# A minibinder for an Actinomycetes molybdopterin-dependent oxidoreductase

Our target was a molybdopterin-dependent oxidoreductase from Actinomycetes, possibly a single domain of it.

Target sequence: MASTSAPTVPPLGGLPAGQVLLIGAVAHPEILTVAKLQTLPAHTETVTFKTGNGPETHTFTGPLLLDVLTQAGPQFDPTIKNDKLRYYVGVSATDSYRATVAYGEIDPGFENKEVLLAISQDGQSLATAGPRLVVPGDISGGRYVTNVNRVFFEKPPL

Starting binder: QKVSDEEAIAILAALKGLFAAAKSGRNRMDPEGERRYLEALIQILERKIEETEDPRIRAAFRQLLREIREYMRRNSQ

Structure prediction before any mutation:
């Protein structure tokens, strides 16, 4: 008998390039298009991060990840003190690369990082291949997930 | 409140692709994961039916919704 430990997140597949499936502990799961992302307040950030080829500096434009989640209606339990601090956001690329952002990193009452789901990099549209996650303040670029096609919001067990 | 016909058609194509990938097993989901995934697609479809004004597009959403529900019924055991 073979034991497989499958991930709890939906697998990649079936979604056209440039679109993002938003699911999880949200009231309003959605397929996010560039047109939808453009309806949210835009933020522009210039960041530097280390890569295997040395530091890179880029300017990104897009909505805050917080605003993307907020419009989907995160389902927090008000009976649990600071329930939101138990949540994380999983961000996946078309090639299955994944990174996470804890909700407390982007919450205005806590770390308030201006994490973006960017739709433009250095003046060039990311609409064809998909948005890019931008994590200001990270030393290395490993959380700058390219070609994002899935955002999931997890409510851990109590 | 209302979406453009172009956006609705794009979302319909995406939902069809997501459902097809689930049916083929290419997504390799366990049964509980598949159920939650398909339930999310149903929620998206229900909202698009409400938001879409063009009756042909709305009918296409309803047809896909019926197909997903039928698939889940056949595979509920």
């Amino acid at each position: 008998m073979a034991s497989t430990s499958a991930p709890t997140v939906p697998p990649l597949g079936g979604l056209p390039a440039g679109q993002v499936l938003l699911i999880g502990a949200v009231a309003h799961p959605e397929i996010l298009t560039v047109a939808k992302l453009q309806t949210l307040p835009a933020h522009t950030e210039t960041v530097t991060f280390k890569t295997g080829n040395g530091p890179e500096t880029h300017t990104f434009t897009g909505p805050l990840l917080l605003d993307v989640l907020t419009q989907a209606g995160p389902q927090f339990d008000p009976t649990i003190k600071n329930d939101k601090l138990r949540y994380y956001v999983g961000v996946s690329a078309t090639d299955s690369y994944r990174a996470t952002v804890a909700y407390g990193e982007i919450d205005p009452g806590f770390e308030n990082k201006e994490v973006l789901l960017a739709i433009s990099q250095d003046g060039q549209s990311l609409a064809t291949a998909g948005p890019r996650l931008v994590v200001p303040g990270d030393i290395s670029g490993g959380r700058y997930v390219t070609n994002v096609n899935r955002v999931f919001f997890e409510k851990p067990p109590l | 409140q209302k979406v453009s016909d172009e956006e609705a058609i794009a979302i319909l194509a995406a939902l069809k692709g997501l459902f097809a990938a689930a049916k083929s097993g290419r997504n390799r989901m366990d049964p509980e994961g598949e159920r939650r995934y398909l339930e999310a697609l149903i929620q998206i479809l229900e909202r698009k039916i409400e938001e879409t004004e063009d009756p042909r597009i709305r009918a296409a959403f309803r047809q896909l919704l019926r197909e997903i529900r039928e698939y889940m019924r056949r595979n509920s055991q």

Structures and binding changes alike came from a computational model that judged predicted interfaces; nothing was measured.

## The connecting loop and its flanking helices

We began with Asp30Ser, in the binder's loop, and predicted binding was about unchanged. Aspartate had no stable partner and serine only grazed target Thr8, so the starting design remained the parent sequence, our best so far.

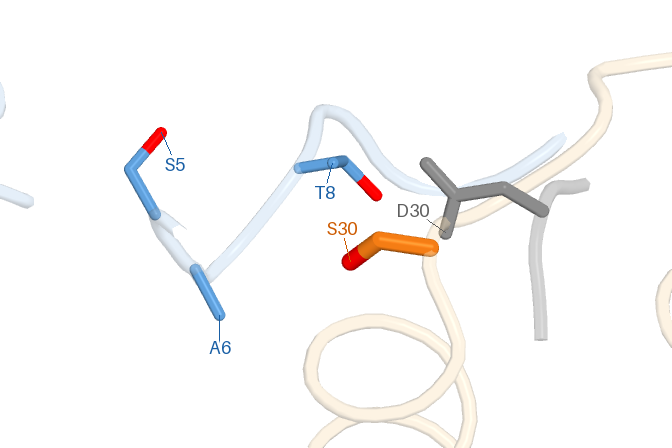
Asp30Ser near target Ser5, Ala6 and Thr8, with the old side chain gray, the new one orange and target residues blue. These views use one predicted model apiece and draw its polar contacts as dashes; the description keeps to bonds found in a majority of the models.

Next came Ala10Leu, Ala14Gly and Ile44Phe together, which the calculation strongly disfavored. Binder Ala10 had brushed target Gln19, Ala14 had rested on target Pro16, and Ile44 on target Pro29 and Glu30. The variant could not be placed reliably, and we could blame no single swap.

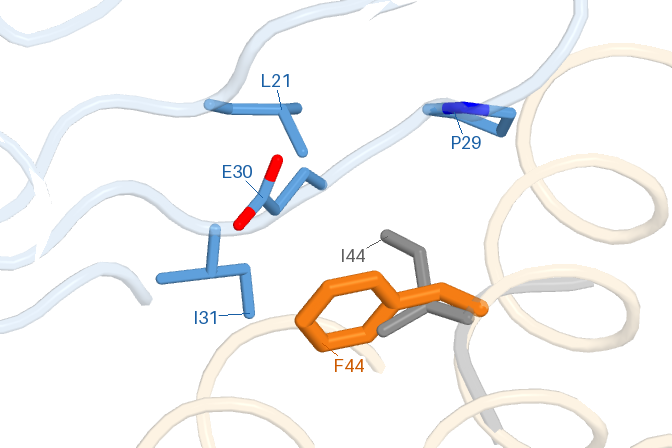
Ile44Phe laid onto the parent's pose, with target Leu21, Pro29, Glu30 and Ile31.

Ala10Gln was predicted to boost binding and entered the parent sequence. The longer, polar side chain lightly reached target Thr33 as well as Gln19. Farther off, binder Ala21 settled against target Gly13 and binder Asn27 hydrogen-bonded to that glycine's backbone, so the benefit may have been partly indirect.

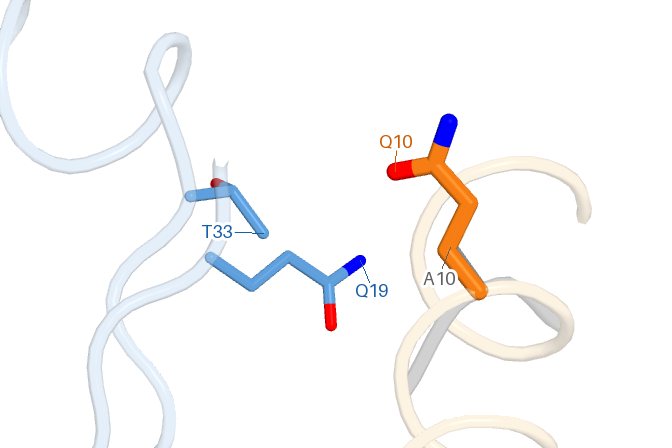
Ala10Gln with target Gln19 and Thr33.

Ala14Val, Arg26Tyr and Asn27Ala underperformed badly in silico. The binder shifted, with position 14 moving from target Pro16 and Ile31 to Gly14 and Leu15. The new tyrosine and alanine met target Pro11 and Pro10, but the hydrogen bond to target Gly13 vanished, and binder Leu15 and Leu18 lost packing. Apparently that was a poor exchange.

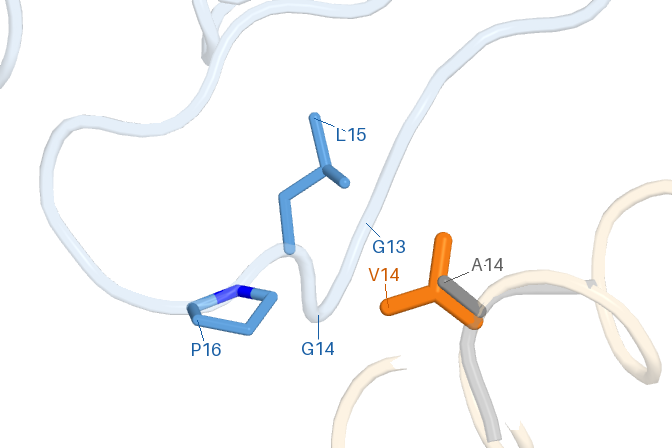
Ala14Val with target Gly13 through Pro16, the old binder laid onto the new pose.

## The helical faces around target Ile31 and Pro29

Leu18Ile made little predicted difference. Leucine had touched target Leu12, Leu15, Leu21 and Ile31; isoleucine kept only Leu15, while binder Tyr37 picked up target Ile23. Another hydrophobic shape seemed acceptable here, though the parent sequence kept leucine.

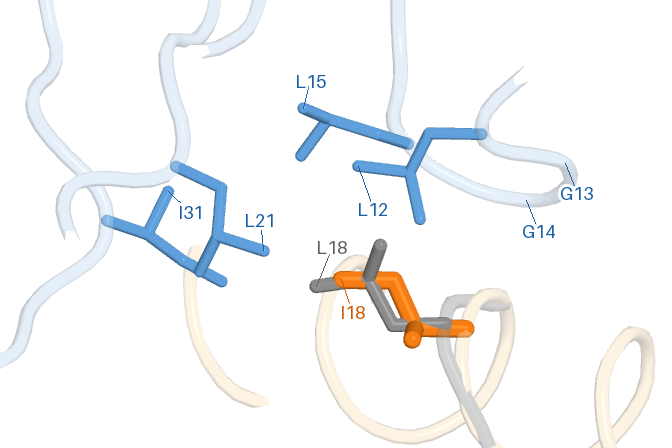
Leu18Ile among target Leu12, Leu15, Leu21 and Ile31.

For Ala14Arg, Leu15Glu and Ile44Arg, the predicted effect was strongly negative. The original residues had covered target Pro16, Ile31, Pro29 and Glu30, and the variant had no dependable pose. Burying a charge means stripping away its water, a cost this largely nonpolar surface probably could not repay.

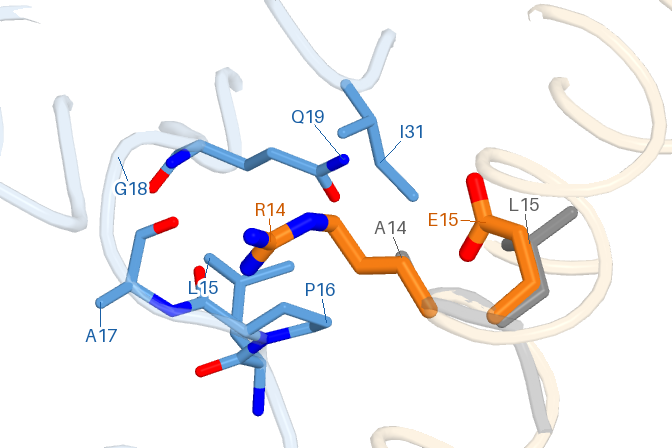
Ala14Arg and Leu15Glu laid onto the parent's pose, near target Pro16, Gln19 and Ile31.

Ala14Gly, Gly33Glu and Gln43Met were favored by the calculation, and all were carried forward. Glycine only skimmed target Pro16, Ile31 and nearby residues, but binder Gln10 gained a backbone hydrogen bond to target Gln19, perhaps because the helix could approach more closely. Methionine gave up glutamine's hydrogen bond to the backbone of target Ala27 while staying against Pro29, and binder Glu33 found no lasting partner. We could not divide the credit.

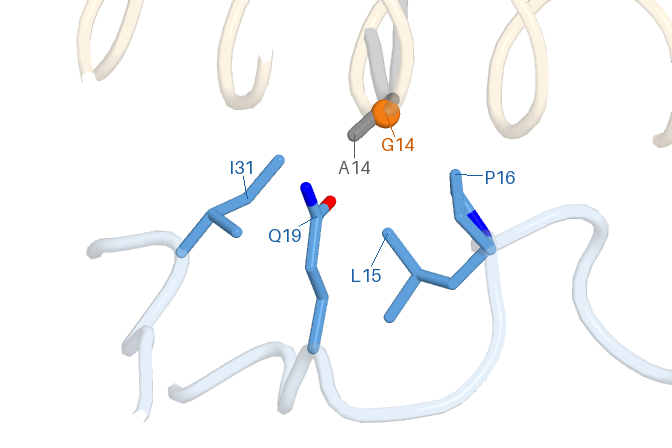
Ala14Gly facing target Leu15, Pro16, Gln19 and Ile31.

Pairing Glu7Asp with Ile11Met was expected to hurt considerably. The shorter acid lost its hydrogen bond to target Thr33. Flexible methionine merely brushed target Ile31, where branched isoleucine had packed, and binder Leu18 also left that residue. Either swap might have loosened the first helix.

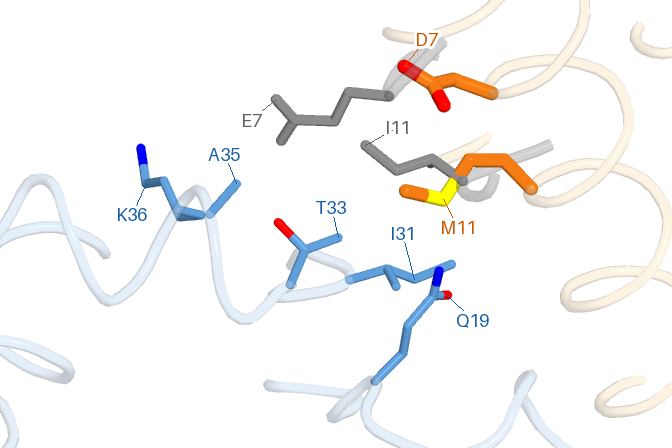
Ile11Met and Glu7Asp near target Gln19, Ile31 and Thr33.

The step combining Glu7Asp, Ile44Met and Arg47Lys was predicted to diminish binding sharply. Aspartate again missed target Thr33, and lysine lost arginine's contact with target His28. Methionine kept target Pro29 and Glu30 and even added Leu21, but that extra reach did not rescue the combination.

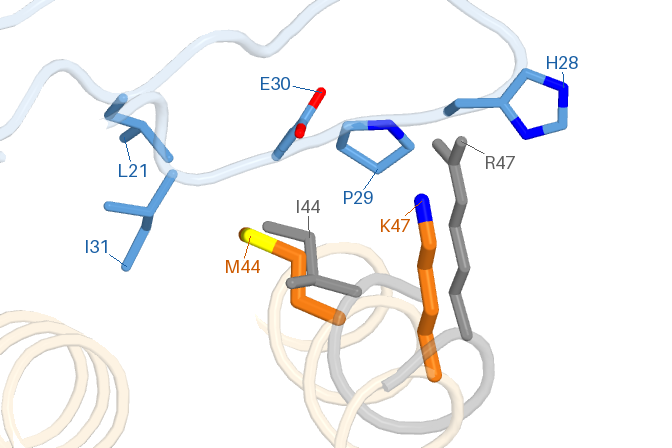
Ile44Met and Arg47Lys with target Leu21 and His28 through Ile31.

Leu18Thr underperformed in silico. Threonine hydrogen-bonded to the backbone of target Gly13 but abandoned target Leu15, Leu21 and Ile31. Recall that isoleucine had been tolerated: together, these steps suggested that the position needed hydrophobic bulk more than a polar link.

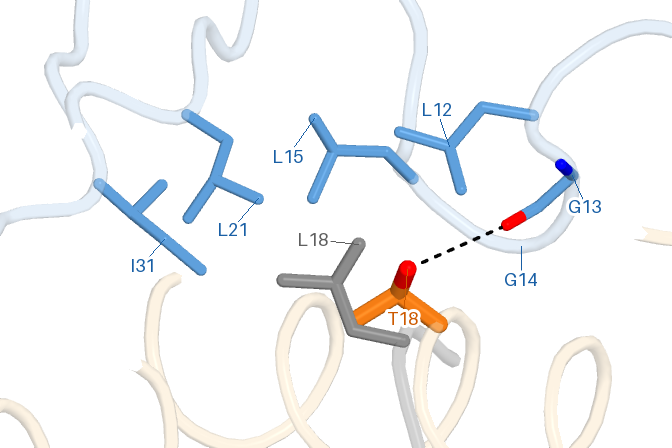
Leu18Thr with target Gly13, Leu15, Leu21 and Ile31.

The calculation was essentially indifferent to Gln10His, which was not kept. Histidine preserved the backbone hydrogen bond to target Gln19 and added packing and further hydrogen bonding there. Meanwhile, binder Ala40 came away from target Ile23, possibly cancelling the gain.

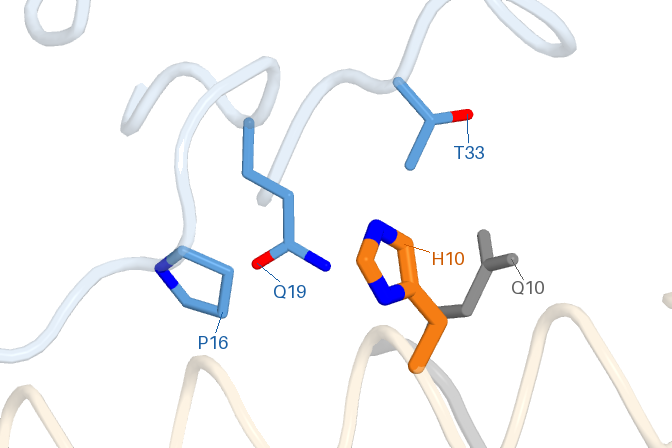
Gln10His beside target Pro16, Gln19 and Thr33.

Ile11Val with Leu18Arg was heavily disfavored by the calculation. Valine still lay on target Ile31; arginine retained target Leu15 and Leu21, dropped Ile31 and hydrogen-bonded to the backbone of target Asn149. Binder Asn27 lost its bond to target Gly13. A charge among leucines was a plausible culprit, although this step did not isolate it.

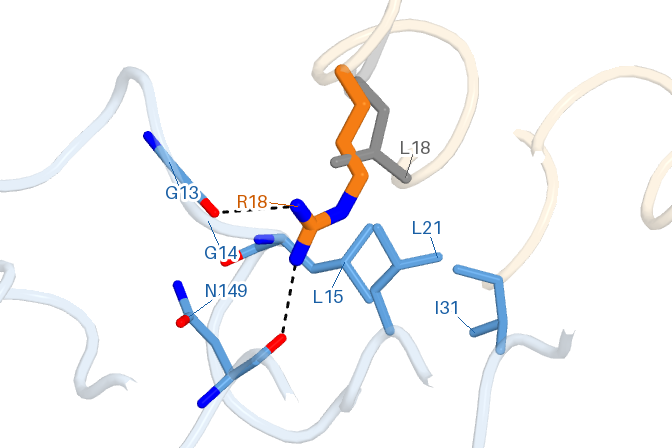
Leu18Arg with target Leu15, Leu21, Ile31 and Asn149.

## The second helix and the edges of the interface

With Arg47Met, the predicted effect was large and negative. Arginine had lain against target His28, whereas methionine made no persistent contact, and binder Leu18 slipped off target Ile31. Since lysine had also lost the histidine, arginine's long reach and flat guanidinium group may have mattered beyond its charge.

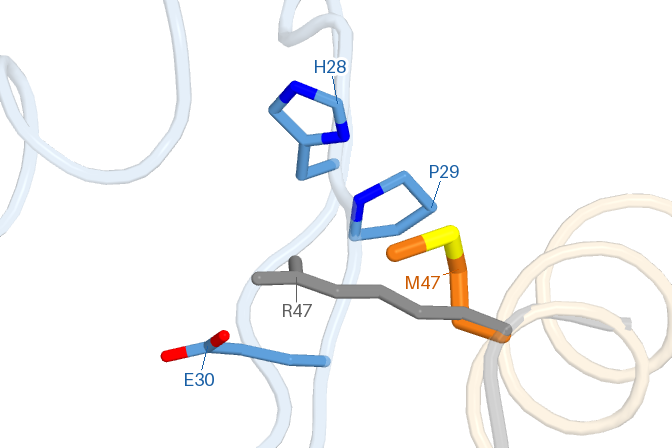
Arg47Met beside target His28, Pro29 and Glu30.

Leu41Trp and Ser76Ala outperformed the parent sequence in silico, and both joined it. Tryptophan, like leucine, only grazed target Leu21, and position 76 had no stable contact either way. The gains appeared at binder Tyr37, which now packed against target Ile23 and Arg150 and hydrogen-bonded to the latter, although binder Leu18 lost target Ile31. The bulky indole, a helical turn away, may have repositioned the tyrosine, but neither swap was tried alone.

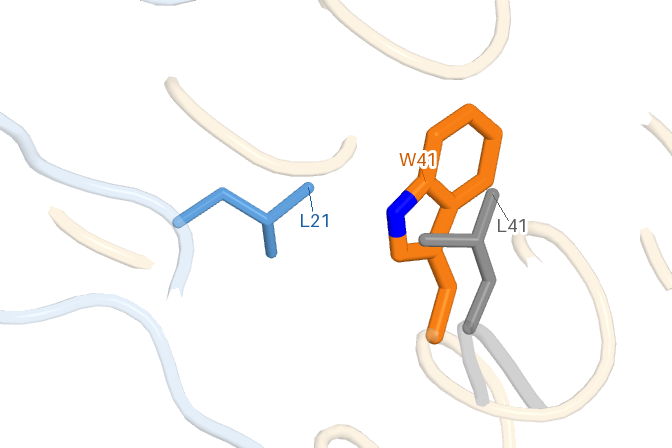
Leu41Trp beside target Leu21.

Glu7Asp alone was predicted to be roughly neutral and was not adopted. This time aspartate held the hydrogen bond to target Thr33 and packed against it too. That cast suspicion on its companions in the earlier combinations, although the parent sequence had since changed.

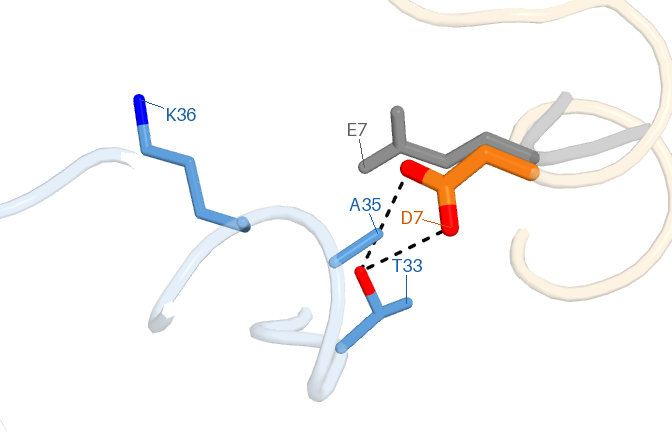
Glu7Asp with target Thr33, Ala35 and Lys36.

Ile44Thr was expected to hurt severely. Isoleucine had sat over target Pro29 and Glu30, and with threonine no trustworthy pose emerged. Both side chains branch at the beta carbon, so the likely problem was threonine's smaller size and greater polarity.

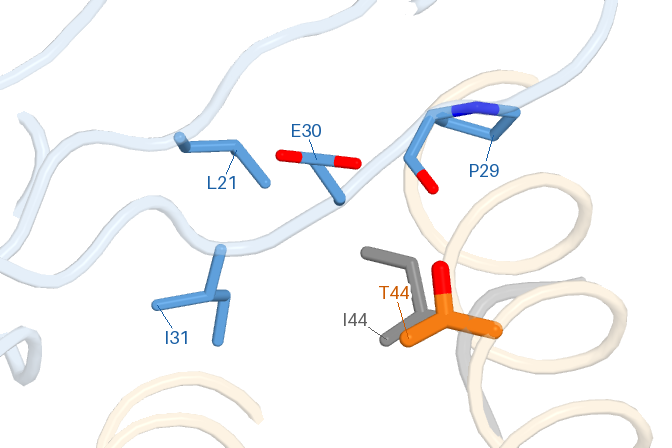
Ile44Thr laid onto the parent's pose, with target Leu21, Pro29, Glu30 and Ile31.

Arg26Glu left predicted binding about where it was, and the parent sequence stood. Arginine had skimmed target Gly14, and glutamate skimmed target Pro11, Gly13 and Gly14. Charge seemed to matter little beside this uncharged loop.

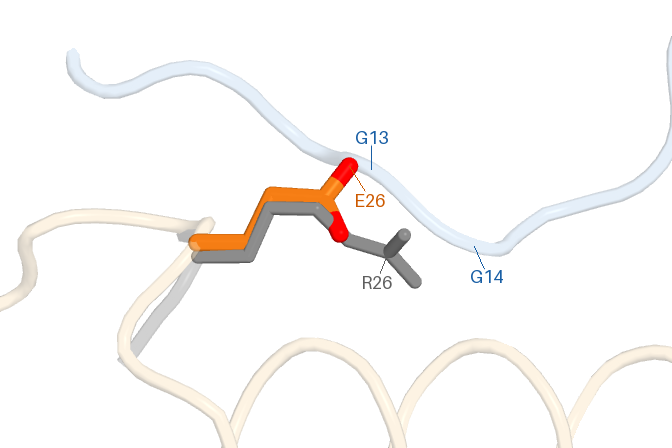
Arg26Glu near target Gly13 and Gly14.

Glu7Asp, Ala22Val and Arg62Glu together performed on par in silico and were not retained. Aspartate again hydrogen-bonded to target Thr33 and leaned on it, while binder positions 22 and 62 had no consistent target partner before or after.

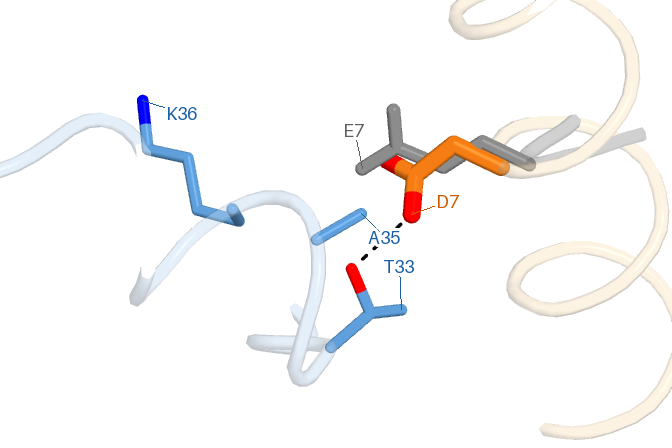
Glu7Asp in the combined variant, with target Thr33, Ala35 and Lys36.

## The whole interface

The best design carried Ala10Gln, Ala14Gly, Gly33Glu, Leu41Trp, Gln43Met and Ser76Ala. The calculation favored it by a wide margin over the start, and its interface was modelled with confidence.

Final binder: QKVSDEEAIQILAGLKGLFAAAKSGRNRMDPEEERRYLEAWIMILERKIEETEDPRIRAAFRQLLREIREYMRRNAQ

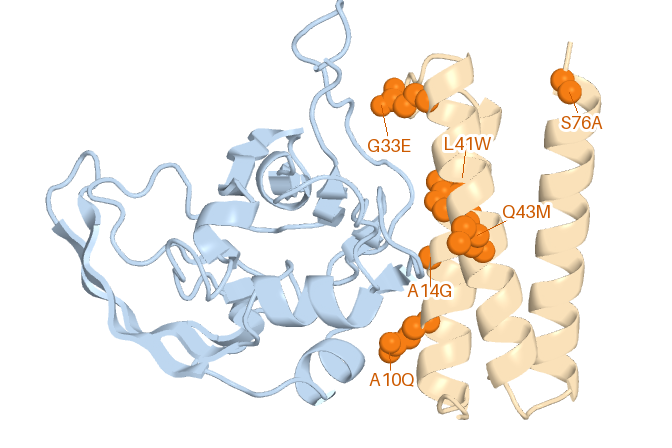
The final complex, with the target pale blue, the binder pale orange and side chains that differ from the start as orange spheres.

So what did this target want? The predictions favored a largely hydrophobic face. On the binder's first helix, Ile11 and Leu15 covered target Ile31, while Leu18, replaceable by isoleucine, met target Leu12 and Leu15. On the second, aromatic Tyr37 spanned target Leu12, Leu21, Ile23, Arg150 and Phe152. Binder Ala40, Met43 and Ile44 surrounded target Pro29, and Arg47 lay against target His28. Single swaps made the strongest case for keeping isoleucine at 44 and arginine at 47.

Around that face, the favored design used hydrogen bonds: an acid at binder position 7 to target Thr33, glutamine at 10 to target Gln19, asparagine at 27 to target Gly13, and tyrosine at 37 to target Arg150. Glycine at 14 and tryptophan at 41 were favored only within combinations.

The predictions argued against threonine at binder positions 18 or 44 and methionine at 47. Less directly, through combined swaps, they also argued against charges at 14, 15, 18 or 44, where the calculation preferred nonpolar residues.